Tuning an antibody against 4-oxalocrotonate tautomerase

A histidine near the end of a helix is the landmark of this site on bacterial 4-oxalocrotonate tautomerase. Around it lie a second helix, stretches of loop and several acidic side chains. We take an antibody Fv aimed at this surface and test mutations one at a time, each on the best design so far, the current lead. All structures and binding outcomes here come from computation, with nothing measured.

Target: MPLLRIDMIEGRSDEDLQRLLDTVQSCVVEAFGVPETDRYQIVHEHKPGRMVFLDTGLGFTRSDQMISIQFFTSPRTHVEKMKVYKLLAENLEHTCGLDPNDLLISVFTNREEDWSFAQGEAQYVTGRLP

Starting Fv: VH: QVQLTESGPGLVAPSQSLSITCTVSGFSLTDYSVHWVRQPPGKGLEWLVVIWDFGNTNYNSALKSRLSISKDNSKSQVFLKMNSLQTDDTAMYYCARGYTMDYWGQGTTLTVSS VL: DIELTQSPATLSVTPGDSVSLSCRASQSVSNKLHWYQQKSHESPRLLIKYISTLLSGIPSRFSGSGSGTDFTLSINSVETEDFGMYFCQQSYNYPWTFGGGTKLEIK

Predicted starting complex, target first:
Amino acid sequence: MPLLRIDMIEGRSDEDLQRLLDTVQSCVVEAFGVPETDRYQIVHEHKPGRMVFLDTGLGFTRSDQMISIQFFTSPRTHVEKMKVYKLLAENLEHTCGLDPNDLLISVFTNREEDWSFAQGEAQYVTGRLP
Amino acid sequence: QVQLTESGPGLVAPSQSLSITCTVSGFSLTDYSVHWVRQPPGKGLEWLVVIWDFGNTNYNSALKSRLSISKDNSKSQVFLKMNSLQTDDTAMYYCARGYTMDYWGQGTTLTVSS
Amino acid sequence: DIELTQSPATLSVTPGDSVSLSCRASQSVSNKLHWYQQKSHESPRLLIKYISTLLSGIPSRFSGSGSGTDFTLSINSVETEDFGMYFCQQSYNYPWTFGGGTKLEIK
């Protein structure tokens, strides 16, 4: 199960946001092989100046269109992670005009016991989810 | 290799309709948007419309009442229709791939003349 | 509509000269500013995307700079193959718009 936190500077229209979120979901489904119904996306819009991304000395130039995608997910293989990075960079550019230099991705791996979907229950632990 | 090829009627009388087809190869219409852009003889470029990979569209509002775009993903074809043609619709019509329009067709000339 | 004003309209130079072409937007377009070259009887060719990112196969003598509303295409040591029209284009707001172009011609 991937939960995504998506941080960006404010200013995108609802139509542009919807296309962006759909593109992200399509990339996750293809790379991780999850059902389309495994969709948990939280968008955080920030005022100008509230996202400070430098380049870690790598020489990237970023703009106010920058997006950070943080994955909170059950374990993913090296191959799946490389694939999702590539698909996100390519398809967000193709469909949303996101400069690949403006995309930051990080992945946080958790375990079955780290999920409670509702009712204070850990559904992977209780066996209501496989 | 990526290719786009426009085909159209060439010469059309005023008040009639334009129907032109963009046939693509080397990429899928389920992965890339396609734009239509026109250029009157000796003049600049005018963006007309886009059809996105998911099938949604955005039109140049100045022309929206006369334009229609559609596609057939299985045939790798994008269709542009323009109604109520006038002589100032005479131009080269291009299709172009993707958000950044990184590949263009060779264009097809439309002449609107009696 | 976002208007893109290119200047000069025509730039006459000798091969080997270095030049700068200007594009000014009527409002901020963020980094959604792209440059195209069009030679006589040819389709437009994307040179630079997102202000400064050179497409694969484009000579390194081309560069782009600017931010917000003021953008520049620079060509270091113009070659004879560089003569033609240059257009800027914004993809920030619909309708997407092109500048009027700068003609680069031999002096």

Antibody residues carry H: for the heavy chain or L: for the light chain, and residues without a prefix belong to the target. Numbering runs sequentially along each chain rather than following an antibody scheme.

The H:Trp52Ser variant, set against the starting design, is predicted to be a far weaker binder. In CDR-H2, the tryptophan rests against Arg19 and Thr95, spanning the two helices. With serine, the antibody cannot be placed reliably on the target. A small hydroxyl group probably cannot replace the broad surface of an indole ring, and the tryptophan stays.

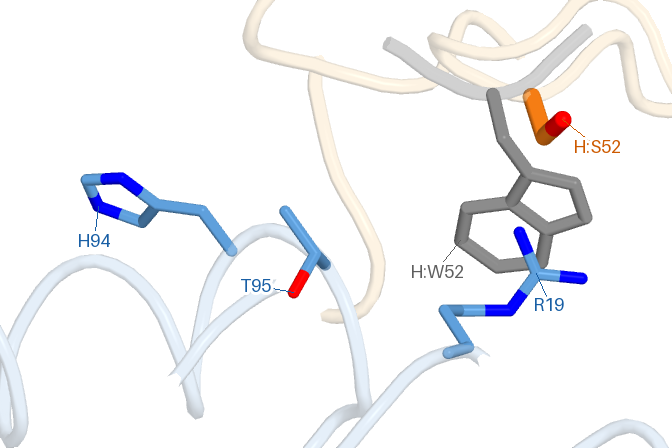
H:Trp52Ser, with the old side chain in gray, the new one in orange, and target residues Arg19, His94 and Thr95 in blue. Here and below, any dashes link polar atoms that lie close in one sampled model; the text goes by what most predictions agree on, which may be fewer bonds.

With H:Asn58Thr, predicted binding goes up. This CDR-H2 asparagine hydrogen-bonds to Glu15, whereas threonine makes no consistent target contact. Elsewhere, L:Tyr94 gains a hydrogen bond to Arg19 and H:Trp52 loses its contact with Thr95. The benefit may come from a small resettling of the interface, though the contacts do not clearly explain it. This variant becomes the current lead.

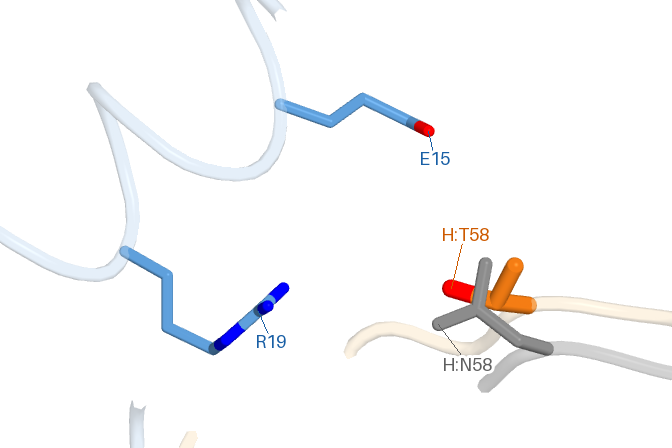
H:Asn58Thr beside target residues Glu15 and Arg19.

When L:Tyr92Ser is introduced into the current lead, modelled binding declines. The tyrosine, in CDR-L3, only grazes Gln65, and serine finds no lasting partner. So slight a contact hardly accounts for the loss; perhaps the ring also supports neighbouring antibody loops. The mutation is dropped.

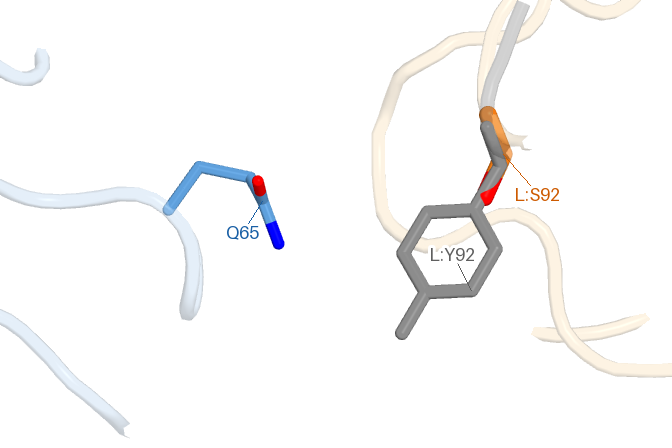
L:Tyr92Ser beside target residue Gln65.

With L:Tyr50Glu, computed binding comes out far weaker than for the current lead. This CDR-L2 tyrosine lies against Glu93, Gly97, Leu98 and Asp99, and hydrogen-bonds to Glu93 and the Gly97 backbone. The variant yields no dependable model of the complex. Glutamate removes the ring and brings negative charge near two target carboxylates, and either change could be costly. The lead is unchanged.

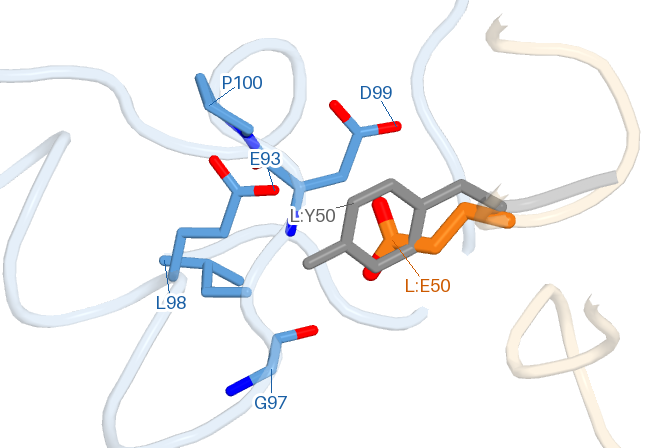
L:Tyr50Glu laid onto the earlier design's pose, with target residues Glu93, Gly97, Leu98 and Asp99.

My read on L:Lys32Ile is a large predicted loss in affinity. The CDR-L1 lysine leans on Gln65 and hydrogen-bonds to the backbone of Cys96 and Gly97. With isoleucine, the binding arrangement becomes uncertain. Backbone carbonyls at the end of a helix are good partners for an amino group, and a shorter, branched hydrocarbon presumably leaves them unsatisfied. The lysine is kept.

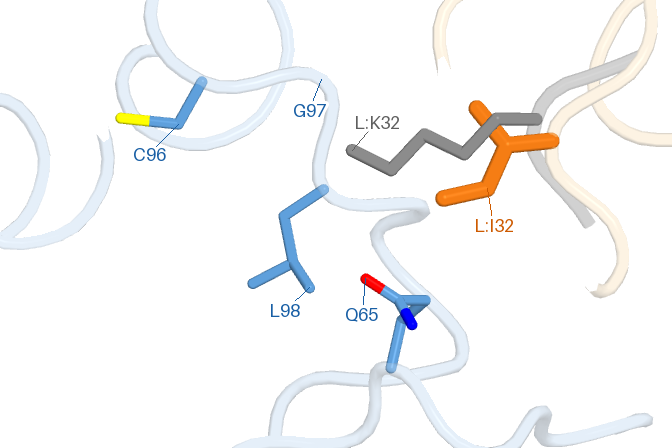
L:Lys32Ile overlaid on the earlier design's pose, with target residues Gln65, Cys96 and Gly97.

The L:Tyr50Lys variant, set against the current lead, is expected to be a much weaker binder. It gives up the tyrosine's contacts with Glu93 and Gly97 through Asp99, and no trustworthy placement emerges. Positive charge might seem suited to this acidic patch, but both charges have now fared badly, which points to the missing ring as the shared problem. The variant is set aside.

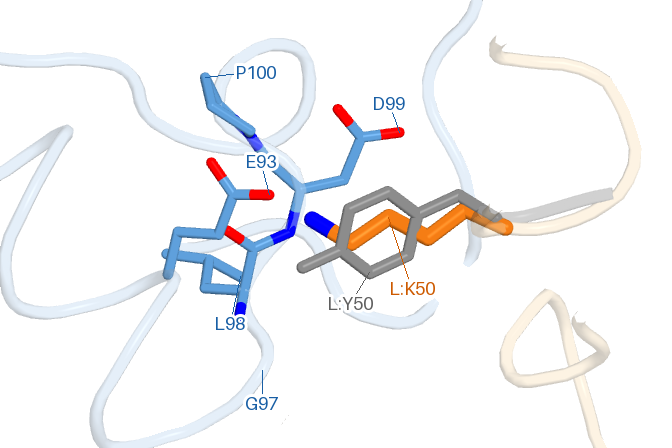
L:Tyr50Lys laid onto the earlier design's pose, near target residues Glu93, Gly97, Leu98 and Asp99.

What happens to predicted binding with H:Gly98Arg is that it rises. The CDR-H3 glycine scarcely reaches His94, the landmark histidine, while arginine lies against it and forms a hydrogen bond. New hydrogen bonds also join H:Asp53 to Thr95 and H:Thr58 to Glu15, while those from H:Tyr32 to His94 and L:Tyr50 to Glu93 disappear. Amid these trades, filling the space beside His94 is the likeliest benefit. The arginine joins the current lead.

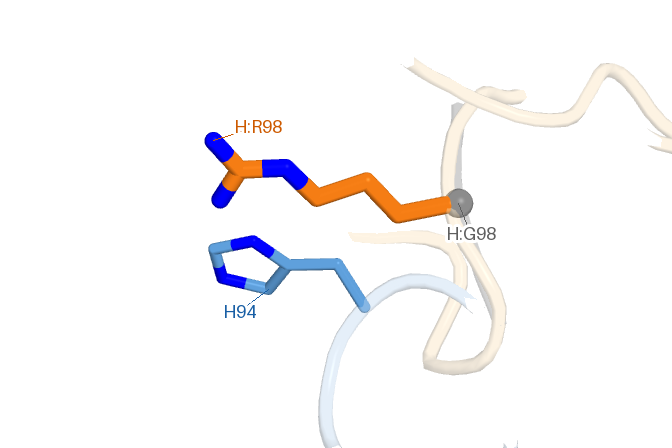
H:Gly98Arg beside target residue His94.

When L:Tyr50Phe is introduced, modelled binding improves. Removing the hydroxyl costs the hydrogen bond to the Gly97 backbone, but the ring still covers Glu93, Gly97 and Asp99 and picks up Leu98, a contact that had lapsed in the lead. H:Tyr99 also settles against His94. The position appears to depend on the fit of the ring more than on hydrogen bonding. Phenylalanine is carried forward.

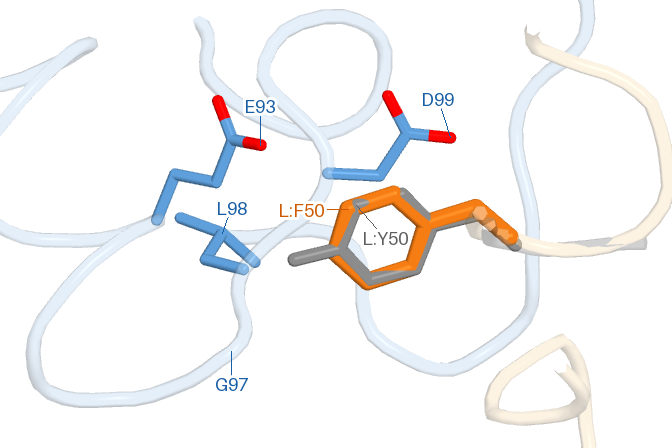
L:Tyr50Phe with target residues Glu93, Gly97, Leu98 and Asp99.

With H:Asp53Lys, computed binding comes out stronger than for the current lead. In CDR-H2, the aspartate's hydrogen bond to Thr95 gives way to lysine resting against the same residue, and H:Phe54 gains contact with Arg19. Reversing the charge may suit a site rich in acids, although the lysine shows no salt bridge. This variant takes over as the lead.

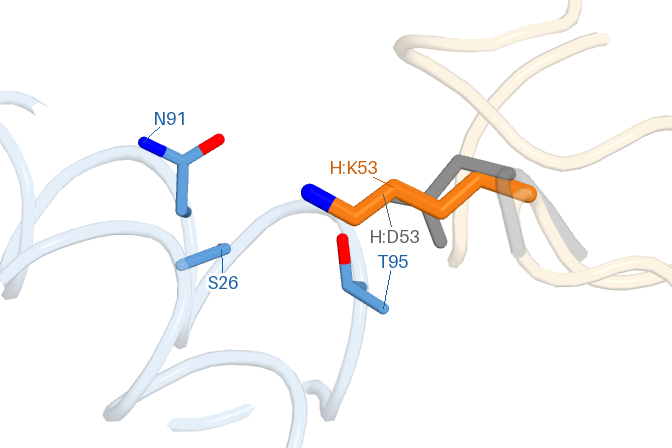
H:Asp53Lys with target residues Ser26, Asn91 and Thr95.

I read the prediction for L:Phe50Asn as a steep loss in affinity. Phenylalanine spreads across Glu93, Gly97, Leu98 and Asp99, whereas asparagine gives no convincing complex. Glycine leaves the target backbone exposed for a flat ring to lie on, and a small amide probably covers too little of it. Phenylalanine stays.

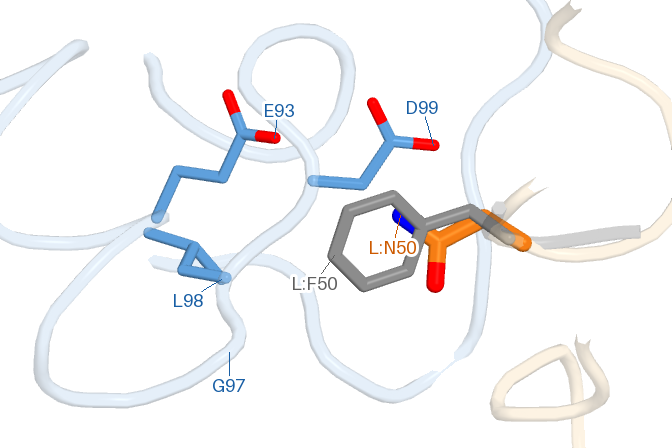
L:Phe50Asn overlaid on the earlier design's pose, with target residues Glu93, Gly97, Leu98 and Asp99.

The H:Arg98Gly variant, set against the current lead, is predicted to be a weaker binder. By now the arginine rests on His94 without its hydrogen bond, and going back to glycine leaves only a glancing contact. L:Lys49 gains packing against Glu93, apparently too little to compensate. The reversion supports the idea that covering His94 is useful in itself, and arginine is retained.

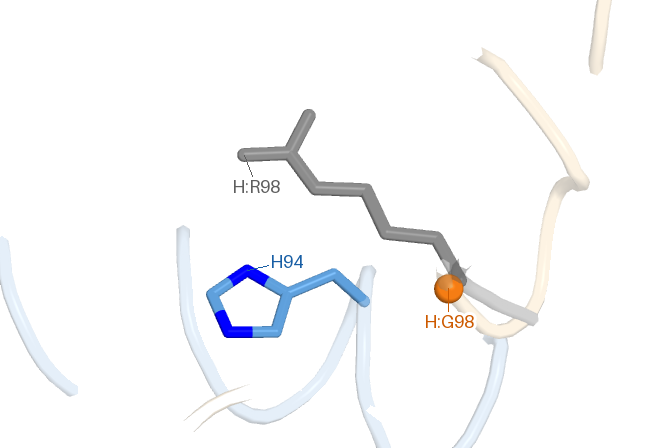
H:Arg98Gly beside target residue His94.

With L:Phe50Ile, predicted binding goes down sharply. The ring that lay over Glu93 and Gly97 through Asp99 is gone, and the antibody's position is no longer well defined. Isoleucine is hydrophobic but branched, so this suggests that the patch needs a flat aromatic face and that hydrophobicity alone is insufficient. The lead stands.

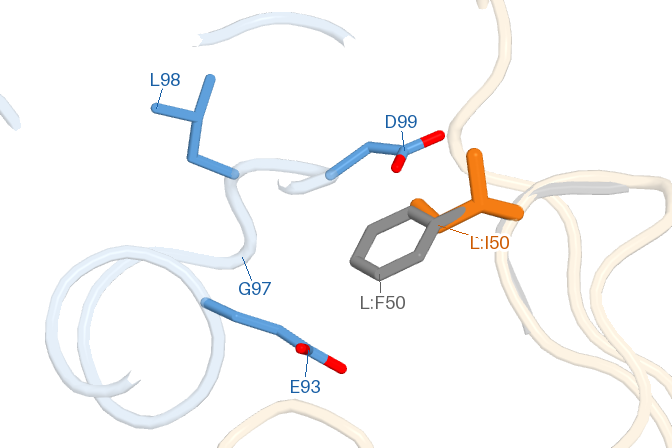
L:Phe50Ile laid onto the earlier design's pose, with target residues Glu93, Gly97, Leu98 and Asp99.

When L:Ser30Tyr is introduced into the current lead, modelled binding declines greatly. The CDR-L1 serine hydrogen-bonds to Asp64 and touches Gln65. Tyrosine touches both but loses the hydrogen bond, and across the interface H:Lys53 parts from Thr95. The bulky ring may be nudging the whole antibody out of position. Serine is kept.

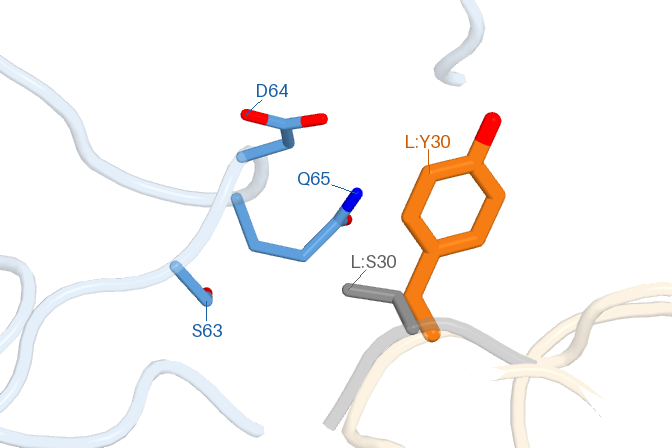
L:Ser30Tyr with target residues Ser63, Asp64 and Gln65.

With H:Lys53Tyr, computed binding comes out far weaker than for the current lead. Tyrosine keeps the contact with Thr95 and adds a hydrogen bond to Thr23, but H:Phe54 loses its own contact with Thr23. Crowding of that neighbour, loss of the positive charge, or both may outweigh the new bond. Lysine remains.

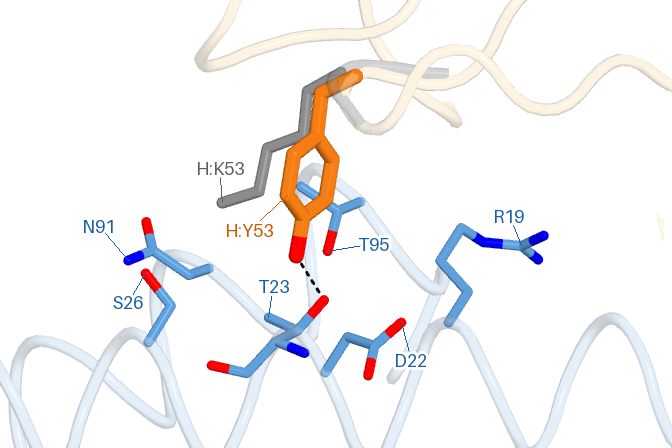
H:Lys53Tyr with target residues including Arg19, Asp22, Thr23 and Thr95.

The best design overall is H:Asp53Lys + H:Asn58Thr + H:Gly98Arg + L:Tyr50Phe. It is predicted to bind far better than the starting Fv, with a confidently modelled interface.

Final Fv: VH: QVQLTESGPGLVAPSQSLSITCTVSGFSLTDYSVHWVRQPPGKGLEWLVVIWKFGNTTYNSALKSRLSISKDNSKSQVFLKMNSLQTDDTAMYYCARRYTMDYWGQGTTLTVSS VL: DIELTQSPATLSVTPGDSVSLSCRASQSVSNKLHWYQQKSHESPRLLIKFISTLLSGIPSRFSGSGSGTDFTLSINSVETEDFGMYFCQQSYNYPWTFGGGTKLEIK

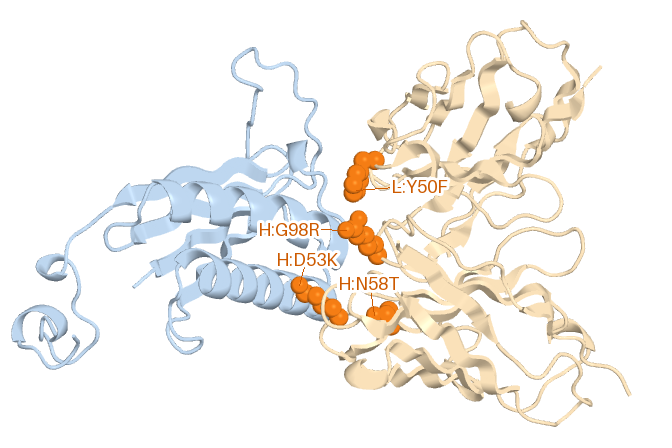
The final complex, with the target in pale blue, the antibody in pale orange and the side chains that differ from the start as orange spheres.

Against this target, the predictions favor aromatic surfaces at two anchor points: tryptophan at H:52 against Arg19, and a flat ring at L:50 over Glu93 and Gly97 through Asp99, with phenylalanine ahead of tyrosine. They favor covering His94 with a long side chain, arginine at H:98, alongside H:Tyr32 and H:Tyr99. Lysine is preferred at H:53 beside Thr95 and at L:32, where it reaches the Gly97 backbone, while L:30 suits a small hydrogen-bond donor for Asp64. Threonine at H:58 and tyrosine at L:92 are also favored, for less obvious reasons. H:Phe54, L:Asn31, L:Tyr94 and the salt bridge from L:Lys49 to Glu93 complete the modelled interface, though no variant tests them.

The predictions argue against charged, small polar or branched replacements for the L:50 ring, against shrinking H:52 or H:98, against a branched hydrocarbon at L:32, and against bulky rings at L:30 or H:53. They favor judging a mutation by the fit of the whole interface, since a design can lose a hydrogen bond and improve, or gain one and fall behind.